The target is a four helix bundle protein from Mangrovibacterium, possibly one domain of it: MTTPDQINFRNEMKIRLRTFVLDLLKMTEQIPYSQESKTLKAQLIRSGSSVYANYRAACRARSRNEFFAKLSIVVEEADETEMWLDLLILSEISNNDQTKRLHNESLEILKIMATARKNSN

The starting binder is a nanobody: DVQLQESGGGSVQAGGSLTLSCTASGLDFWLYEMGWYRQAPGKERELIATIQVMMFIKYKDSVQGRFIITRDNTGDNTKSTVTLQMNRLKPEDTAVYYCNTYDILTDEETWGQGTRVTVSS

Predicted structure:
């Protein structure tokens, strides 16, 4: 059962994730082309977009068990998104302040989603 | 820094009711878990009730059905008030009750100064 406070949280979280995806697109657009950067950008955009898409699906879950299962996918995609950002930084393909800010944001998103998954069990 | 203001408490006969209130201010409270712990003389502090991330609620088994925790945030989420309605109080509920906040991103905790509840038989 969804309360008014849960609805407000879900809406705020959707906005945060949408902003995150939009910022990933802006950041990756600035990366100079190379075979390596092309691969990392594509993987990052796929996983980051999937965090947002699967979170929206989790918000439509009709049971606690369904929410837990959908949120598990969100956690997996958030973890992968953090990894691609980490690799961009460590490889020096993109290691500016914008990329580091997005990496920190991905860590926060992962922590939030993992905690929520645990609490929904 | 998080600031906590506790109120409520006092003395009541067994079977009575009391309401505790805790207002936290300082940060975005959608990402903080909030609730109450209690400590009776000679015992360890124990969890009574919390409102967790995504508004999941957890109670100590012995208070389930008697205690009701609710949370009300300001529209901008800079203040959060958590209320513990304690019904059908028993002498075993006698303790100092502490409001607690937990920041899931930093693992920082903030504790209230404590509110004494005394239940006479």
């Amino acid at each position: 059962m969804t309360t008014p406070d849960q609805i407000n949280f879900r809406n705020e979280m959707k906005i945060r994730l949408r902003t995150f995806v939009l910022d990933l697109l802006k950041m990756t657009e600035q990366i100079p082309y190379s075979q390596e950067s092309k691969t990392l950008k594509a993987q990052l955009i796929r996983s980051g977009s999937s965090v947002y898409a699967n979170y929206r699906a989790a918000c439509r879950a009709r049971s606690r068990n369904e929410f837990f299962a959908k949120l598990s996918i969100v956690v997996e995609e958030a973890d992968e998104t953090e990894m691609w950002l980490d690799l961009l930084i460590l490889s020096e393909i993109s290691n500016n302040d914008q990329t580091k800010r997005l990496h920190n944001e991905s860590l926060e998103i992962l922590k939030i989603m993992a905690t929520a998954r645990k609490n929904s069990n | 820094d998080v600031q906590l203001q506790e109120s409520g408490g006092g003395s009541v006969q067994a079977g009575g009711s009391l309401t505790l209130s805790c207002t936290a201010s300082g940060l975005d409270f959608w990402l903080y878990e909030m609730g109450w712990y209690r400590q009776a003389p000679g015992k360890e502090r124990e969890l009574i009730a919390t409102i967790q991330v995504m508004m999941f609620i957890k109670y100590k088994d012995s208070v389930q059905g008697r205690f009701i925790i609710t949370r009300d945030n300001t529209g901008d989420n800079t203040k959060s008030t958590v209320t513990l309605q304690m019904n059908r109080l028993k002498p075993e509920d006698t303790a100092v009750y502490y409001c607690n906040t937990y920041d899931i991103l930093t693992d920082e905790e903030t504790w209230g100064q404590g509110t004494r509840v005394t239940v006479s038989s």

The site is helical and draws on separate stretches of the target. Near the N-terminus, Asp5, Gln6, Asn8, Phe9 and Glu12 meet the binder's CDR1 and CDR2. Arg64 and Phe67, from the middle of the chain, also meet CDR2. The C-terminal stretch from Glu108 to Ser120 touches all three CDRs. Residues are numbered sequentially along each chain, rather than by an antibody scheme.

All structures and outcomes here are computed rather than measured, and real binding may differ. Each variant is made from the best design so far, the incumbent, and compared with it.

## Variant 1: positions 31, 33, 56 and 107

The binder takes isoleucine in place of Leu31, tyrosine in place of Glu33, lysine in place of Phe56 and tyrosine in place of Asp107. Leu31 rests on the target's Ile112, Glu33 grazes Thr115 and Asn119, and Phe56 lies against Arg64, Phe67, Asn119 and Ser120. Asp107 has no lasting contact.

The combination is predicted to be damaging, and no reliable pose emerges. A positive lysine beside the target's Arg64 is a plausible liability, though no swap is tested alone.

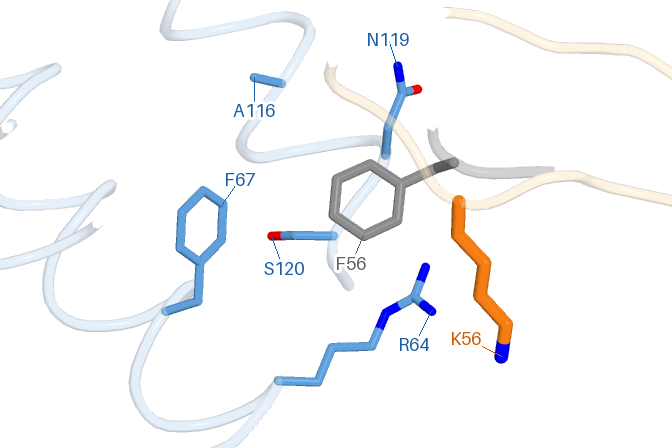
Lysine (orange) in place of Phe56 (gray), laid onto the earlier pose, with the target's Arg64, Phe67, Asn119 and Ser120 in blue. In every panel, a dashed line is a polar contact in that particular model; only those that persist from model to model count as bonds in the text.

## Variant 2: positions 31, 56, 104 and 107

This variant puts proline in place of Leu31, tyrosine in place of Phe56, leucine in place of Ile104 and asparagine in place of Asp107. Ile104 covers the target's Ile112 and Thr115, and its backbone hydrogen-bonds to Lys111. The other three sit as before.

Predicted affinity is lower, and the binder's placement is uncertain. Proline could distort CDR1, or the reshaped side chains at 56 and 104 could fit less well.

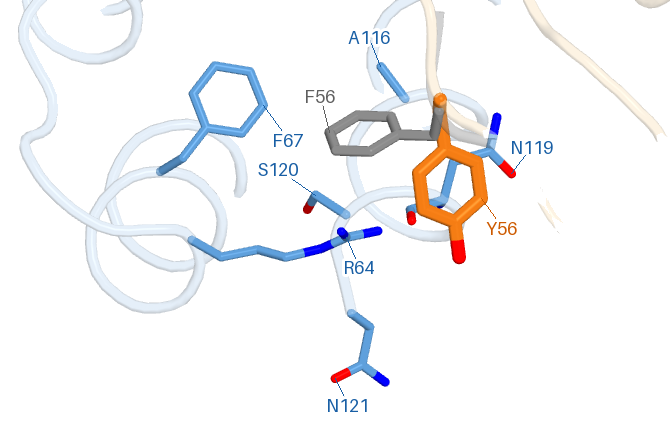
Tyrosine in place of Phe56, laid onto the earlier pose near the target's Arg64, Phe67 and Ser120.

## Variant 3: positions 30, 56, 105 and 107

The swaps are phenylalanine in place of Trp30, methionine in place of Phe56, phenylalanine in place of Leu105 and tryptophan in place of Asp107. Trp30 touches the target's Asn8, Phe9 and Glu12, Phe56 sits by Arg64 and Phe67, and Leu105 leans on Glu108 and Lys111. Asp107 has no steady partner.

Together they are predicted to be damaging. Without a dependable pose, and with all three CDRs altered, the cause stays open.

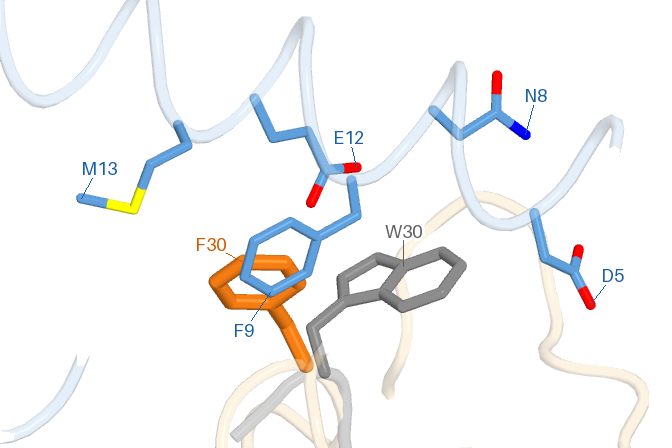
Phenylalanine in place of Trp30, laid onto the earlier pose beside the target's Asn8, Phe9 and Glu12.

## Variant 4: position 55

The single swap is phenylalanine in place of Met55, a CDR2 residue resting on the target's Asp5 and Gln6.

It is predicted to be advantageous, and this variant becomes the incumbent. The ring touches the same residues that methionine did, so the contacts do not explain the gain.

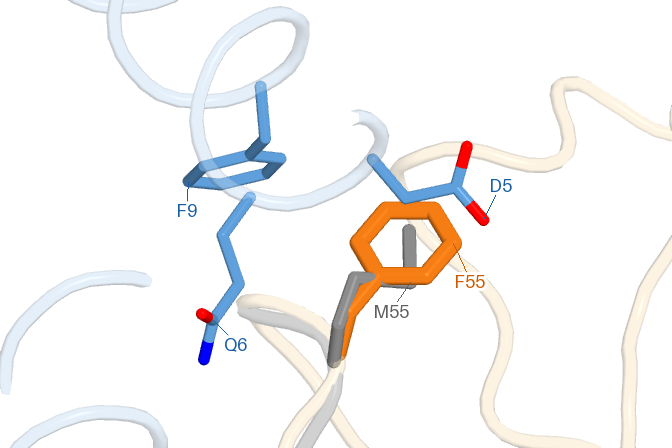
Phenylalanine in place of Met55, beside the target's Asp5, Gln6 and Phe9.

## Variant 5: position 30

Here the binder has only phenylalanine in place of Trp30. In the incumbent, the tryptophan lies on the target's Asn8, Phe9 and Glu12 and hydrogen-bonds to Glu12.

The swap is predicted to be tolerated, with about the same affinity, and the incumbent stays. Phe30 keeps its packing on Phe9 and Glu12 but gives up Asn8 and the hydrogen bond. The backbone bond from the binder's Val53 to the target's Asn119 also lapses. Aromatic packing at 30 appears to matter more than tryptophan's polar nitrogen.

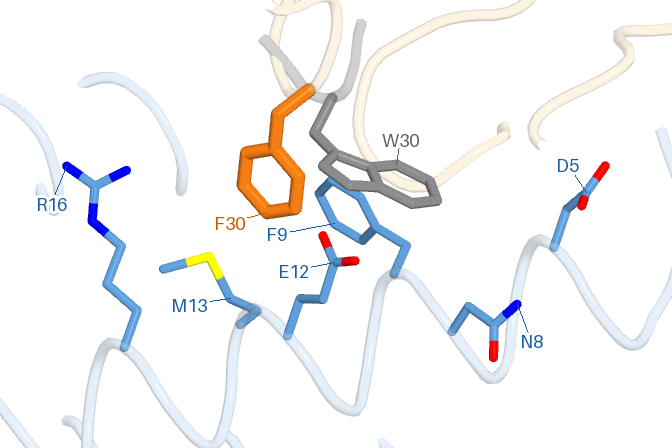
Phenylalanine in place of Trp30, with the target's Asn8, Phe9, Glu12 and Met13.

## Variant 6: position 55

This variant has arginine in place of Phe55, whose ring meets the target's Asp5 and Gln6.

Predicted affinity is much lower, and the complex has no trustworthy arrangement. Although Asp5 might seem a ready partner, a long cation could be costly to accommodate here, perhaps because the target's Arg10 is only a helical turn from Gln6.

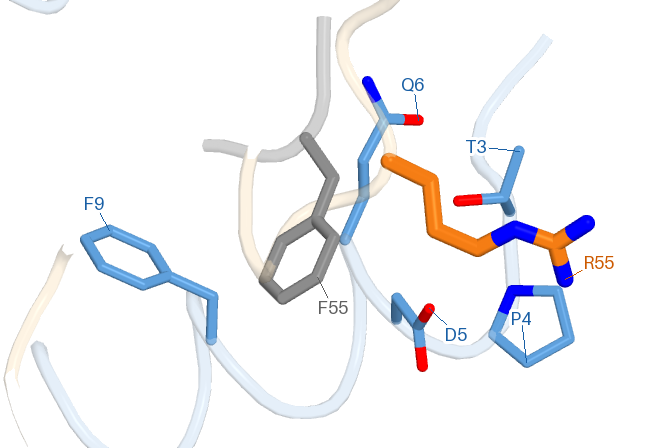
Arginine in place of Phe55, laid onto the earlier pose near the target's Asp5, Gln6 and Phe9.

## Variant 7: positions 29, 30, 53 and 54

The binder receives leucine in place of Phe29, phenylalanine in place of Trp30, isoleucine in place of Val53 and aspartate in place of Met54. Phe29 has no steady contact, while Trp30 lies on the target's Asn8, Phe9 and Glu12. Val53 touches Thr115 and bonds through its backbone to Asn119. Met54 reaches Phe9, Tyr55, Phe67 and Ala116, with a backbone bond to Gln6.

The set is predicted to be strongly advantageous, and all four swaps enter the incumbent. Ile53 adds packing on the target's Phe9, Ile112 and Ala116. Asp54 retains Phe9, leaves methionine's other packing partners and forms a salt bridge with Arg10. Both backbone bonds persist. Phe30 meets Phe9, Glu12 and Met13, while Leu29 stays clear of the target.

A likely reading is that isoleucine takes over the hydrophobic surface as aspartate adds a charge pair. Phe30 alone made little difference, but the credit cannot be divided further.

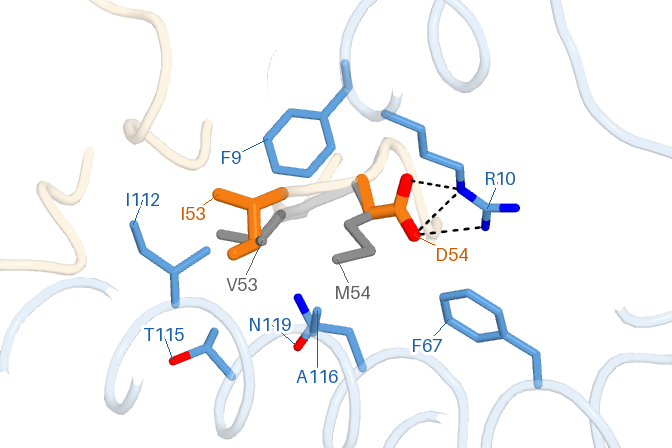
Aspartate in place of Met54 and isoleucine in place of Val53, with the target's Phe9, Arg10, Ile112 and Ala116.

## Variant 8: positions 53, 105 and 107

The swaps are valine in place of Ile53, tyrosine in place of Leu105 and glycine in place of Asp107. Ile53 contacts the target's Phe9, Ile112, Thr115, Ala116 and Asn119. In this incumbent, Leu105 touches Glu108 and Asp107 forms a salt bridge with Lys111.

Predicted affinity falls sharply, with no convincing pose. Valine served at 53 while Met54 was beside it, but next to Asp54 it may leave the hydrophobic surface underfilled. Either CDR3 swap could also contribute.

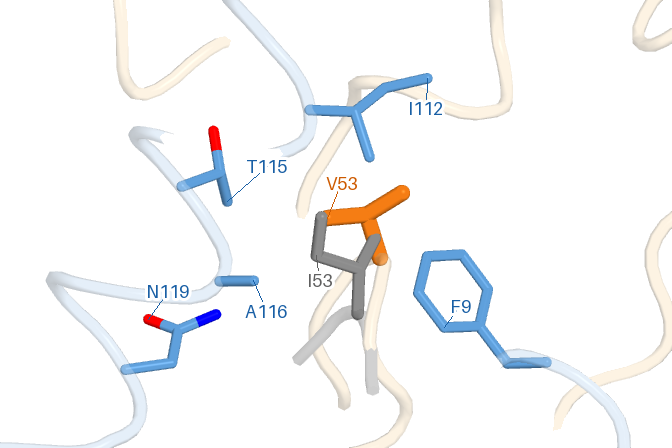
Valine in place of Ile53, by the target's Phe9, Ile112, Thr115 and Ala116.

## Variant 9: positions 30, 31, 54 and 56

This variant carries isoleucine in place of Phe30, asparagine in place of Leu31, serine in place of Asp54 and tyrosine in place of Phe56. Phe30 covers the target's Phe9, Glu12 and Met13, and Leu31 touches Phe9 and Ile112. Asp54 pairs with Arg10, and Phe56 sits by Arg64 and Phe67.

These swaps are predicted to be severely damaging, and the binder finds no clear position. Serine cannot supply the salt bridge, and CDR1 presumably loses hydrophobic cover over the target's Phe9.

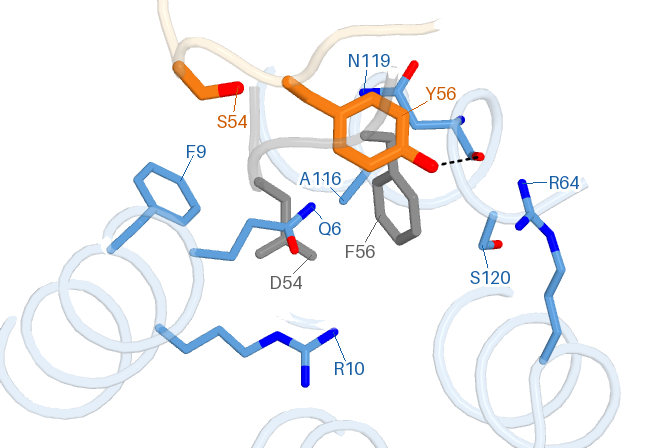
Tyrosine in place of Phe56 and serine in place of Asp54, near the target's Phe9, Arg10 and Arg64.

## Variant 10: positions 32, 55 and 57

The binder gets histidine in place of Tyr32, glycine in place of Phe55 and leucine in place of Ile57. Only Phe55 steadily touches the target, now at Asp5, Gln6 and Phe9.

Predicted affinity is higher, and this becomes the incumbent. Gly55 merely brushes Asp5 and Gln6, and neither His32 nor Leu57 makes lasting contact. Elsewhere, the binder's Leu29 settles on the target's Phe9 and Glu12, and Phe30 reaches Arg16. Leu31 leaves Phe9, and the target's Lys111 loses both its bond to the Ile104 backbone and its salt bridge with Asp107.

The gain may come from a small reseating of the loops, which glycine's flexibility could permit, although no swap is isolated. A large side chain at 55 appears unnecessary.

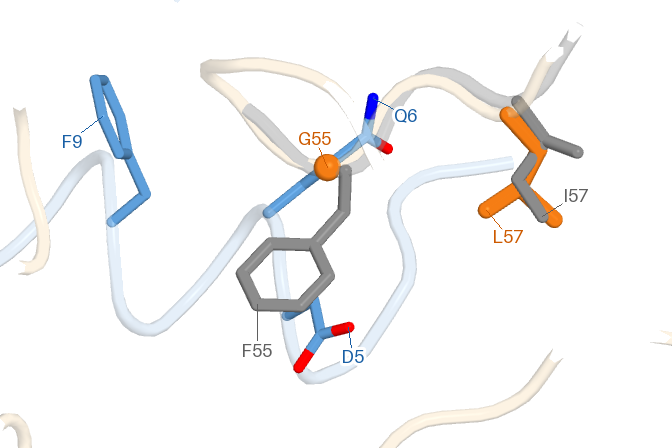
Glycine in place of Phe55 and leucine in place of Ile57, with the target's Asp5, Gln6 and Phe9.

## Variant 11: position 104

The lone swap is phenylalanine in place of Ile104, which nestles against the target's Lys111, Ile112 and Thr115.

It is predicted to be highly damaging and yields no reliable pose. Both side chains are hydrophobic, so shape is the likely issue: a broad ring may not fit where compact, branched isoleucine does.

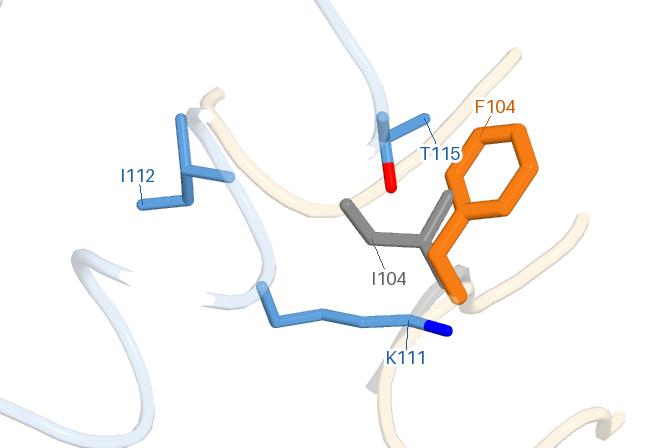
Phenylalanine in place of Ile104, with the target's Lys111, Ile112 and Thr115.

## Variant 12: positions 54, 56 and 104

This variant has tyrosine in place of Asp54, leucine in place of Phe56 and glutamine in place of Ile104. The outgoing residues engage, respectively, the target's Gln6, Phe9 and Arg10, the patch around Phe67, and the patch around Ile112.

Predicted affinity is far lower, and the binding geometry is unresolved. Losing a charge pair, an aromatic ring and a nonpolar contact at once could account for it.

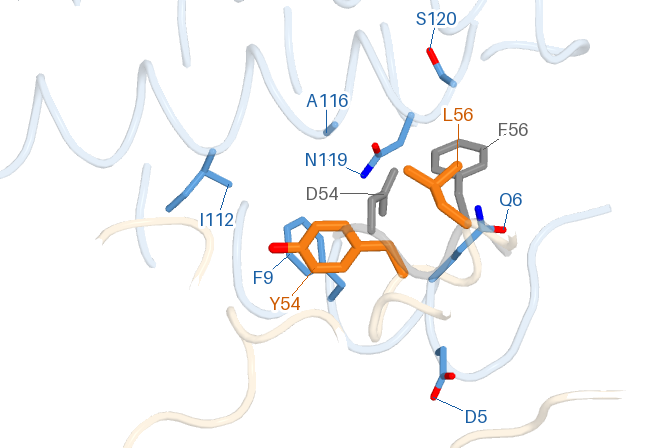
Tyrosine in place of Asp54 and leucine in place of Phe56, laid onto the earlier pose near the target's Gln6, Phe9 and Asn119.

## Variant 13: positions 31, 33, 51 and 56

The swaps are tyrosine in place of Leu31, isoleucine in place of Glu33, valine in place of Ile51 and serine in place of Phe56. Leu31 touches the target's Ile112, Glu33 now hydrogen-bonds to Asn119, and Ile51 skims Asp5. Phe56 holds its usual place by Arg64 and Phe67.

The combination is predicted to be very damaging, with no settled placement. Serine would leave most of the ring's space empty, and isoleucine cannot replace the glutamate's hydrogen bond. Either may matter.

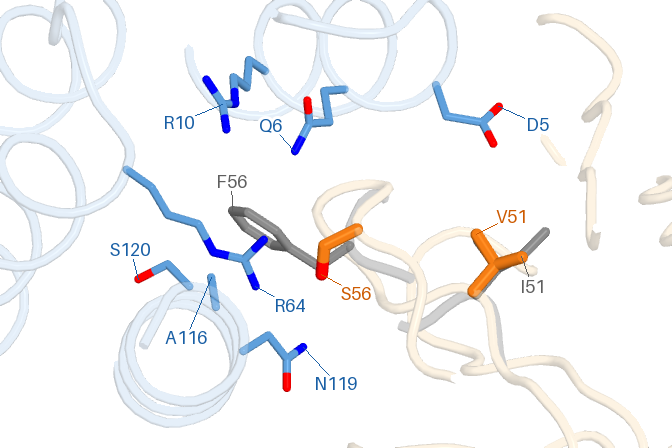
Serine in place of Phe56 and valine in place of Ile51, laid onto the earlier pose near the target's Asp5, Arg64 and Asn119.

## Variant 14: positions 33, 51, 56 and 105

Here the binder takes aspartate in place of Glu33, arginine in place of Ile51, proline in place of Phe56 and phenylalanine in place of Leu105. The old residues meet, in order, the target's Asn119, Asp5 (faintly), the Phe67 patch, and Glu108 with Lys111.

Predicted affinity drops steeply, and no pose can be trusted. Proline removes the aromatic ring and constrains the backbone, while arginine at 51 might disturb the base of CDR2.

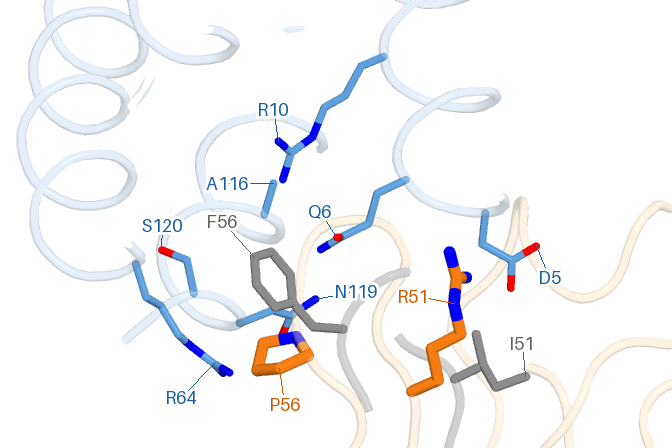
Proline in place of Phe56 and arginine in place of Ile51, laid onto the earlier pose near the target's Asp5, Arg10 and Arg64.

## Variant 15: position 56

The only swap is tyrosine in place of Phe56, which lies against the target's Arg64, Phe67, Asn119 and Ser120.

It is predicted to be damaging. Tyr56 loses Phe67 but keeps the other partners. In CDR1, Leu29 leaves the target's Phe9 and Glu12, and Phe30 leaves Met13. In CDR3, Ile104 and Asp107 regain their bonds to Lys111, and Leu105 reaches Ile112, without making up the difference. The added hydroxyl probably suits this spot poorly and shifts the binder.

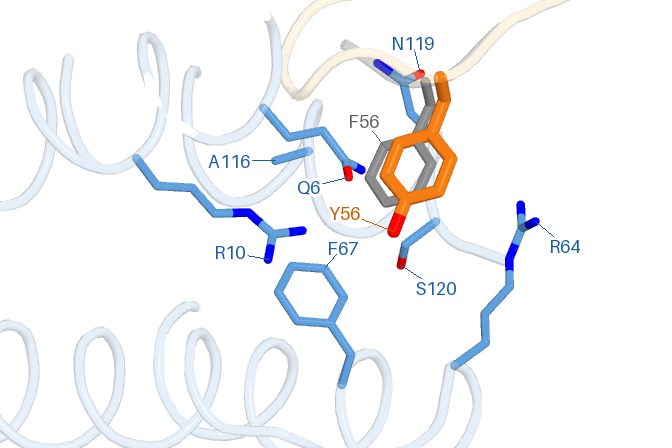
Tyrosine in place of Phe56, with the target's Arg64, Phe67, Asn119 and Ser120.

## Variant 16: positions 33, 56 and 105

This variant puts isoleucine in place of Glu33, methionine in place of Phe56 and lysine in place of Leu105. Glu33 bonds to the target's Asn119, Phe56 spans Arg64, Phe67, Asn119 and Ser120, and Leu105 rests on Glu108 and Lys111.

Predicted affinity is much lower. Ile33 loses steady contact, and Met56 keeps only Asn119. Leu29 comes off the target's Phe9 and Glu12, and Phe30 off Arg16. Lys105 does form a salt bridge with Glu108 and a hydrogen bond to the target's Asn104, but these peripheral gains seem unable to offset the losses.

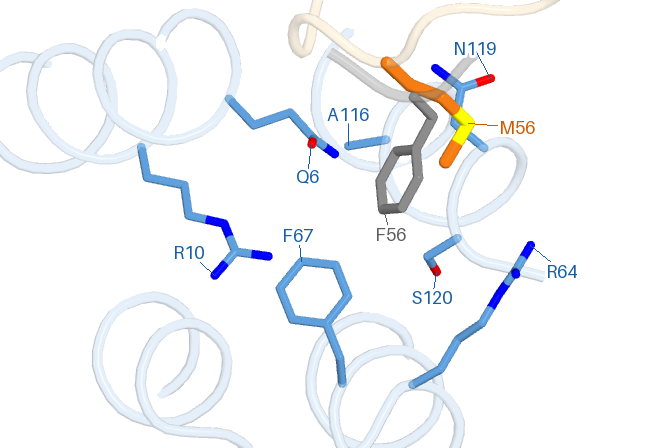
Methionine in place of Phe56, with the target's Arg64, Phe67, Asn119 and Ser120.

## Variant 17: position 105

The binder has serine in place of Leu105, the CDR3 residue touching the target's Glu108 and Lys111.

The swap is predicted to be tolerated, with affinity essentially unchanged, so the incumbent stays. Ser105 makes no lasting contact, while the binder's Leu31 picks up Glu108. Leucine's packing here probably contributes little.

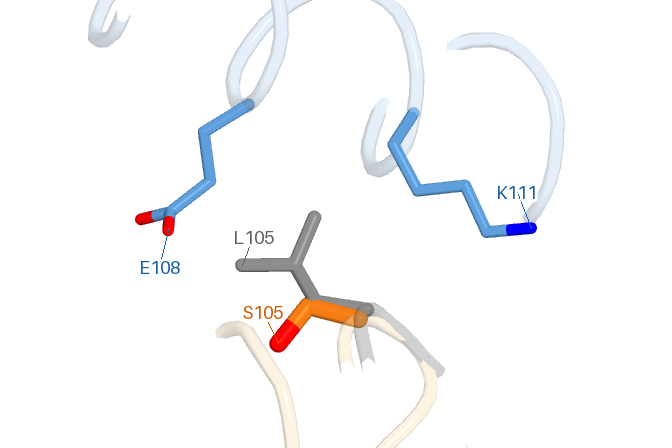
Serine in place of Leu105, near the target's Glu108 and Lys111.

## The resulting design

The best design overall is variant 10: DVQLQESGGGSVQAGGSLTLSCTASGLDLFLHEMGWYRQAPGKERELIATIQIDGFLKYKDSVQGRFIITRDNTGDNTKSTVTLQMNRLKPEDTAVYYCNTYDILTDEETWGQGTRVTVSS

It differs from the start by Leu29, Phe30, His32, Ile53, Asp54, Gly55 and Leu57. Its predicted affinity is much higher, and its interface is modelled with confidence. The framework also takes part, with Arg71 forming a salt bridge to the target's Asp5 and Asn77 hydrogen-bonding to Asn8.

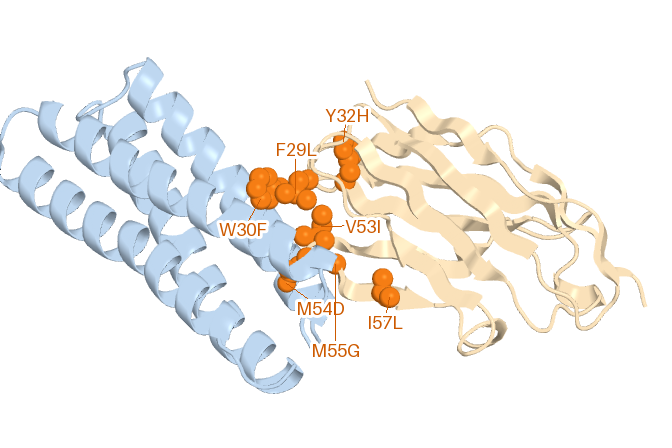
The final complex, with the target pale blue, the binder pale orange and the side chains that differ from the start as orange spheres.

## What the target wants

The predictions favor hydrophobic cover over the target's Phe9, supplied by the binder's Leu29, Phe30 and Ile53, with an aspartate at 54 facing Arg10. These residues arrive together, so their individual worth is uncertain, and tryptophan serves about as well at 30 in an earlier design. The best model also keeps CDR2 backbone bonds to the target's Gln6 and Asn119, and side-chain bonds from Glu33 and Gln52 to Asn119.

Single swaps argue most directly for phenylalanine at 56, against the target's Arg64 and Phe67, and isoleucine at 104, against Ile112 and Thr115. Every variant that replaces either has lower predicted affinity, even when the only change at 56 is an added hydroxyl.

There is more freedom at 55, where phenylalanine and glycine both appear in improved designs, and at 105, where serine is tolerated. The predictions disfavor arginine at 55, phenylalanine at 104, and giving up the packing at 56 while adding polar contacts at the edge of the site.